An arginine on one helix of the target, a Tsi6 domain-containing protein from Nitrososphaerota, sits at the heart of the site, between a hydrophobic patch and a run of tyrosines. A 70-residue minibinder faces it with two helices. All structures and binding effects here come from computation, and none has been measured.

Target: MDERIQKIMEEKIHESSSRSNEITSLVRSLGQVKNPNVFGQGIIIGRLYNSFYYQSRRILKRNPTEQEFSEFIQLLKEHENEFLEISFS

Starting binder: NSDSEEEAREELIAILGFFRSQLDILLEAAKKVDASDPEELEAFIASVFAVFSDQADILEDFLDRVEALS

Modelled complex:
Amino acid sequence: MDERIQKIMEEKIHESSSRSNEITSLVRSLGQVKNPNVFGQGIIIGRLYNSFYYQSRRILKRNPTEQEFSEFIQLLKEHENEFLEISFS
Amino acid sequence: NSDSEEEAREELIAILGFFRSQLDILLEAAKKVDASDPEELEAFIASVFAVFSDQADILEDFLDRVEALS
């Protein structure tokens, strides 16, 4: 994975917990979320995925390759404790 | 100046192109989601919120960069 993209994604992973209050407020406003923690984790991961694609297009001028996507997934797994332990209920 | 303005315009066009491609992906996912399955529906709603909220941040970061250059 490009070192500039990896640094950006690591920063975004570390920042994910700062949005927990916003996501919790969304869960409460919807009022019928069956699995709040899965829903909130899905939002965090979805945002990181969208950012990864954006940075690839911005910096590399192309979409990520399958190998680069696999490396992104591995990066998420290495840092999963930073966002999978957040409670949204 | 006009050179920095043209660069900002080109970057904004690229950002909007990226937003459109991500919305196309969400639209295709929407056609496949089983709305009678609450877990699938919630996962899709989470994906929609994730994309829109991140794209708002992308645009905000762009506007901050443009403002810092002015």

That arginine is the target's R47, which initially meets binder S53, D54, D57 and A50 on helix 2. Binder helix 1 rests F18 against target Y53 and Y54. Every mutation below is in the binder and is made on the running best, with which the variant is compared.

What follows from S to E at position 21 and S to L at position 53?

Result: A predicted gain. On helix 1, E21 turns a faint contact with target R57 into a salt bridge. On helix 2, L53 gives up serine's hydrogen bonds to target R47 and packs against it, plausibly using arginine's long hydrocarbon stem. Either could contribute, and both enter the running best.

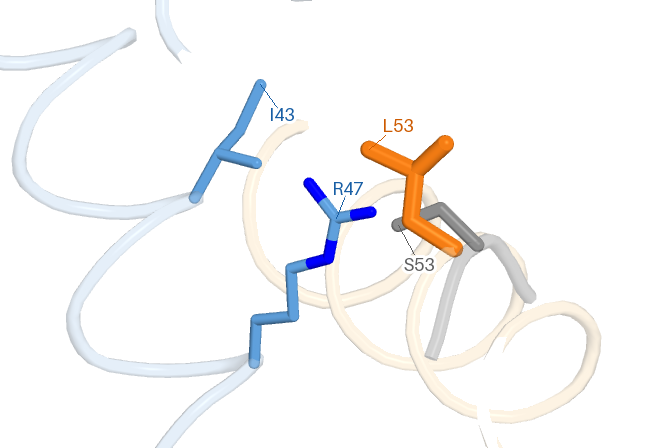
S to L at position 53 beside target I43 and R47, with the old side chain gray, the new one orange and target residues blue. Each close-up shows one of several predicted models, with close polar atoms joined by dashes; the description keeps to bonds found in a majority of the models.

How does the binder fare with F to T at position 49 and L to Q at position 53?

Result: It is predicted to bind far more weakly, with no reliable placement. F49 had covered target L26, F39 and I43, and L53 had lain against R47. Smaller or more polar replacements probably suit these nonpolar contacts poorly.

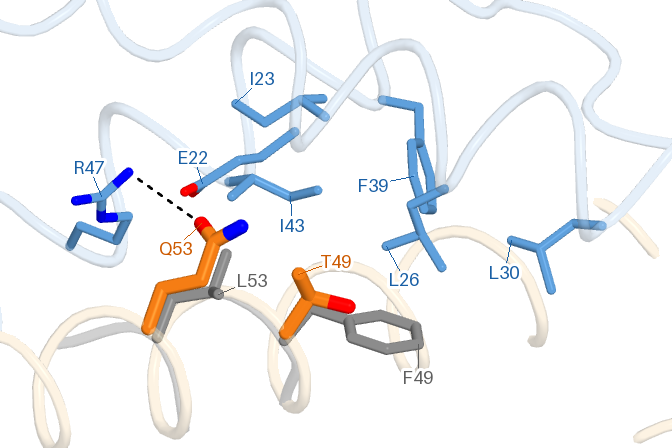
F to T at position 49 and L to Q at position 53, near target L26, F39, I43 and R47.

What about F to N at position 18 with D to N at position 54?

Result: The pair is expected to reduce affinity. F18 touched target N50, Y53, Y54 and R57, whereas the smaller asparagine reaches only Y54. Binder N54 still packs in place but lacks aspartate's hydrogen bonds to target N50 and the S51 backbone.

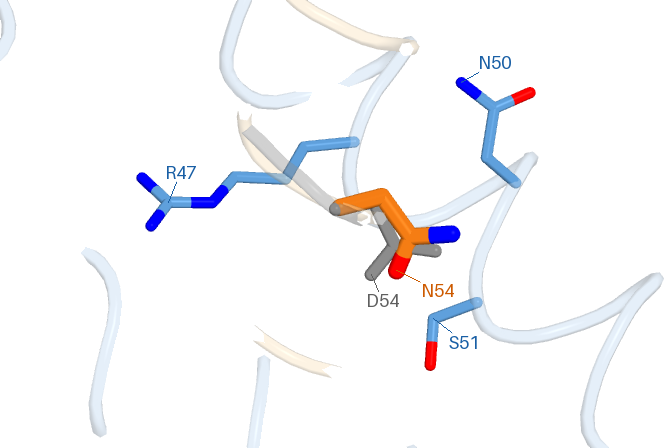
D to N at position 54, with target R47, N50 and S51.

Suppose the mutations are F to H at position 18 and E to D at position 21?

Result: A large predicted loss. H18 packs against target Y53 and Y54 and hydrogen-bonds to N50 and R57, while D21 keeps the R57 salt bridge. These contacts do not explain the drop.

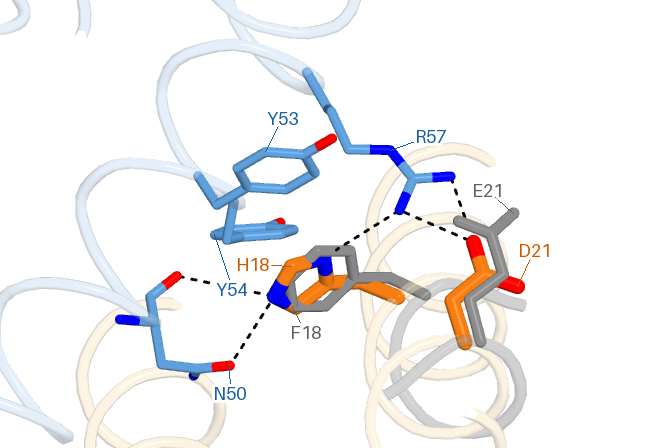
F to H at position 18 and E to D at position 21, facing target N50, Y53, Y54 and R57.

What is the effect of E to D at position 11 and D to E at position 54?

Result: This is predicted to be harmful. Position 11, on helix 1, loses only marginal contacts. The longer E54 forms a salt bridge with target K12, but binder D61 loses its own, and the hydrogen bond to target N50 disappears. Aspartate's shorter reach may fit better.

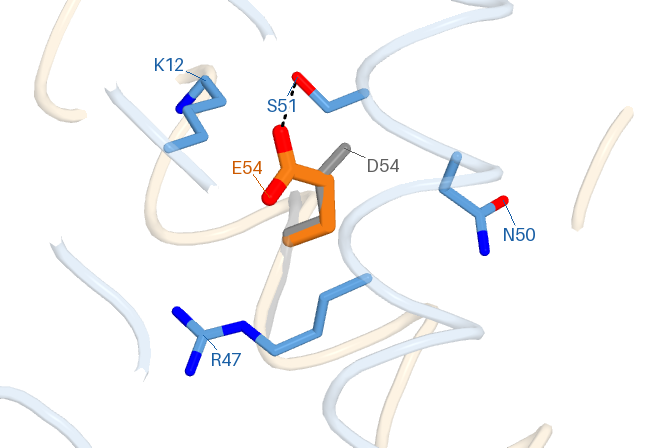
D to E at position 54, among target K12, R47, N50 and S51.

How do E to D at position 39 and D to L at position 54 compare?

Result: The variant is expected to be a weaker binder. D39, on helix 2, merely brushes target N35. L54 packs against target N50 and S51, but its side chain cannot hydrogen-bond and the R47 contact is gone, suggesting that this spot favors a polar partner.

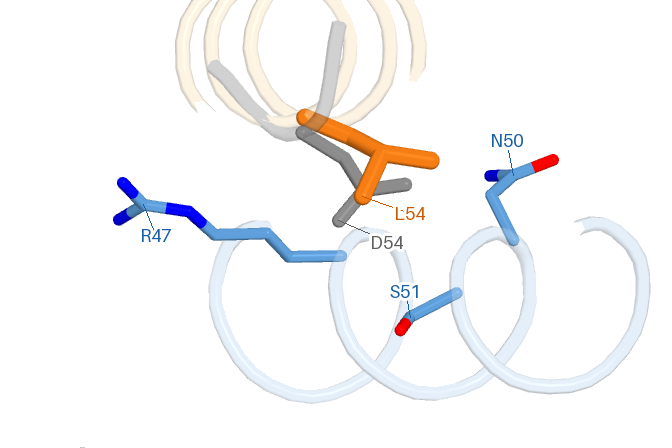
D to L at position 54, next to target R47, N50 and S51.

What happens with Q to T at position 22 and S to F at position 47?

Result: They are expected to enhance affinity. Position 22 on helix 1 stays peripheral. On helix 2, serine had no lasting contact, but F47 lies against target G46 and Y49. Glycine leaves room for a ring, so this packing is the likelier cause. Both mutations are kept.

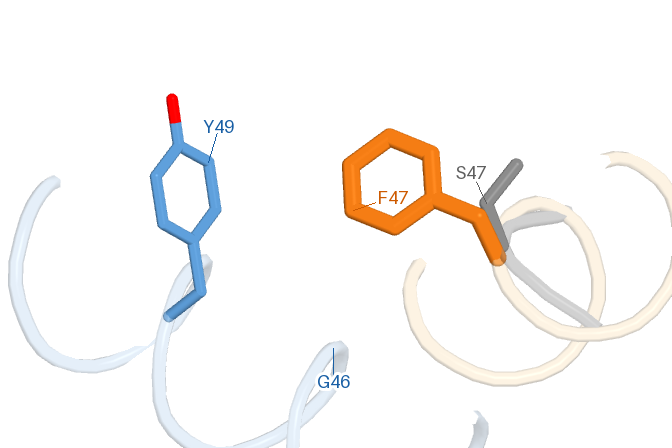
S to F at position 47, by target G46 and Y49.

And I to F at position 25 together with D to E at position 57?

Result: Predicted binding is much weaker. F25, on helix 1, gains contact with target Y49, and E57 retains the salt bridges to R19 and R47. However, binder F49 loses target L26 and I43, so the added bulk may shift the binder off the hydrophobic patch.

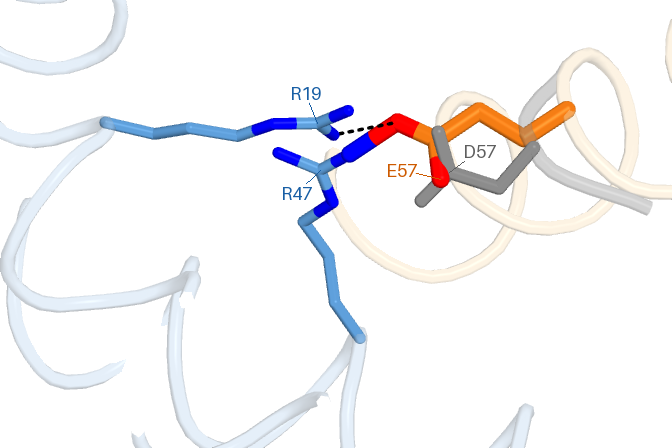
D to E at position 57, opposite target R19 and R47.

What comes of F to H at position 18 and I to A at position 58?

Result: A steep predicted loss, and the binder has no dependable pose. F18 and, from helix 2, I58 both packed against target Y54. A more polar ring and a shortened side chain probably leave that tyrosine poorly covered.

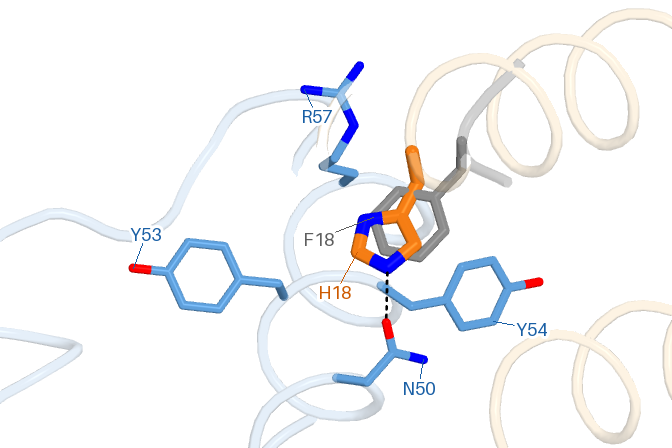
F to H at position 18, near target Y53, Y54 and R57.

What do E to I at position 42 and R to E at position 65 do?

Result: They are predicted to be very harmful, leaving the pose uncertain. E42, on helix 2, hydrogen-bonded to the target's loop backbone at K34 and N35, which isoleucine's side chain cannot do. Removing the like-charge pairing of binder R65 with target R58 does not rescue the variant.

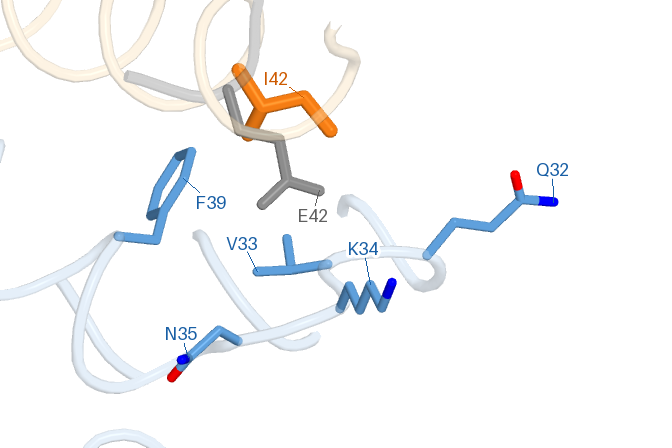
E to I at position 42, beside target V33, K34 and N35.

How does F to L at position 18 with F to Y at position 49 turn out?

Result: Affinity is expected to fall sharply, and no convincing complex emerges. Leucine lacks F18's flat face for the target's tyrosines. Tyrosine adds a hydroxyl where F49 met nonpolar target L26, L30, F39 and I43. Either could be responsible.

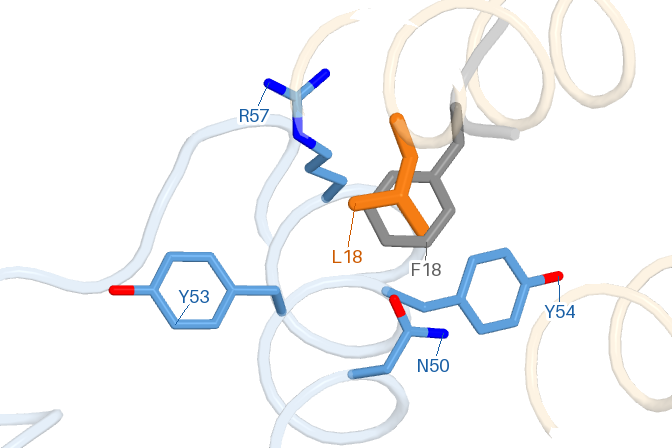
F to L at position 18, with target Y53, Y54 and R57.

What if the mutations are E to A at position 11 and F to R at position 47?

Result: The variant is predicted to bind more weakly. Neither new side chain holds a contact. Since E11 only grazed the target, losing the ring against target G46 and Y49 probably matters more.

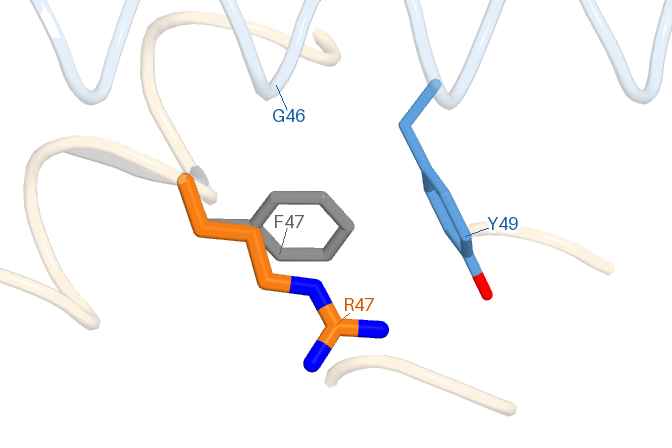
F to R at position 47, near target G46 and Y49.

What about E to S at position 42 and L to V at position 53?

Result: A much weaker binder is expected, with its position unresolved. Both side chains get shorter, so serine may fall short of the target's K34 loop and valine may cover less of its R47.

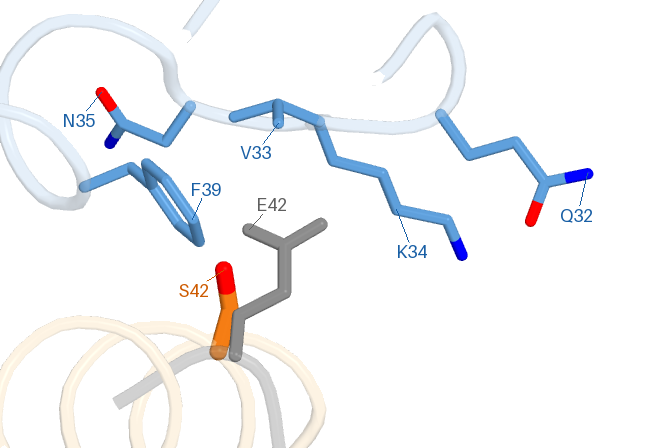
E to S at position 42, by target V33, K34 and N35.

How does the design respond to F to V at position 47 and A to T at position 50?

Result: The predicted loss is large, with no trustworthy pose. Valine removes the ring from target G46 and Y49. A50 sat close against target I43, G46 and R47, where branched threonine may not fit.

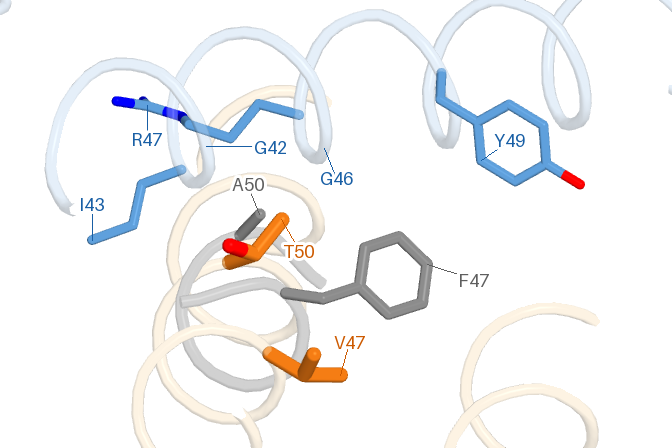
F to V at position 47 and A to T at position 50, against target I43, G46, R47 and Y49.

What follows from E to S at position 21 and E to R at position 42?

Result: These are expected to reduce affinity greatly, and the binder finds no clear placement. Serine cannot form the salt bridge to target R57, and arginine would bring positive charge near target K34.

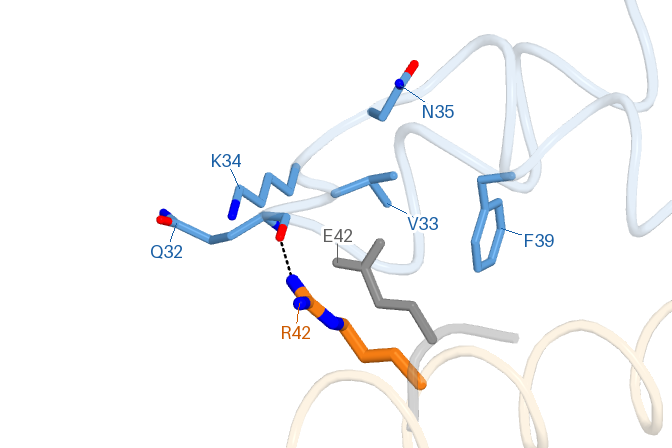
E to R at position 42, alongside target V33, K34 and N35.

What is the effect of F to L at position 49 and A to G at position 50?

Result: This is predicted to be helpful. L49 touches only target F39, while G50 makes a backbone-to-backbone hydrogen bond with target R47. Binder F47 adds target I45, and binder V51 meets G46 and N50. Smaller side chains may let the helices sit closer. Both mutations are carried forward.

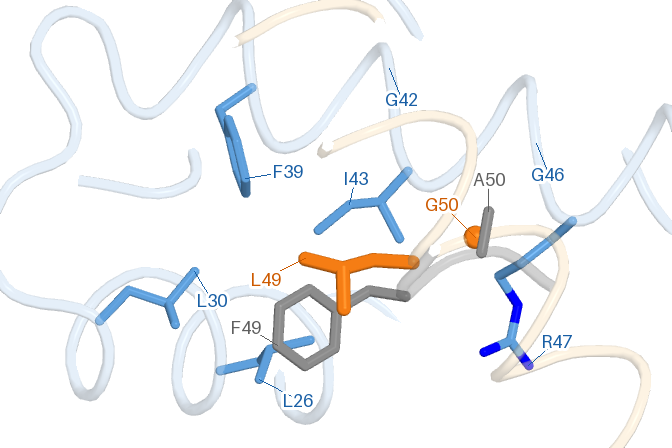
F to L at position 49 and A to G at position 50, with target F39, I43, G46 and R47.

That variant is the overall best, combining E21, T22, F47, L49, G50 and L53. It has a confidently modelled interface and is predicted to bind far more tightly than the start.

Final binder: NSDSEEEAREELIAILGFFRETLDILLEAAKKVDASDPEELEAFIAFVLGVFLDQADILEDFLDRVEALS

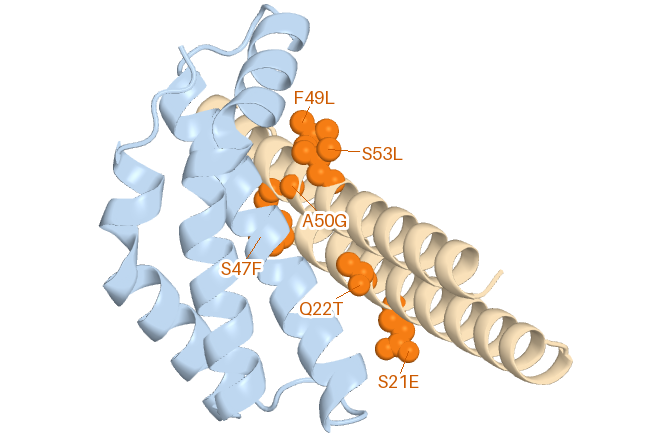
The whole final complex, with the target pale blue, the binder pale orange and side chains that differ from the start as orange spheres.

Because mutations came in pairs, each position's role is an inference. The predictions favor a helix 2 that lies close to the target, with glycine at 50, phenylalanine at 47 over target G46 and Y49, and leucine at 49 joining binder I45 and A46 against target F39. Around target R47, they favor leucine at 53, aspartate at 57 for salt bridges, and aspartate at 54 for hydrogen bonds to target N50 and S51. Target Y54 is best served by phenylalanine at 18 and isoleucine at 58, and target R57 by glutamate at 21.

The predictions disfavor polar groups at 49, branching at 50, shorter or polar side chains at 53, and all tested replacements of binder F18, F47 and D54. Glutamate also looks safest at 42, although its loop contacts are absent from the final interface.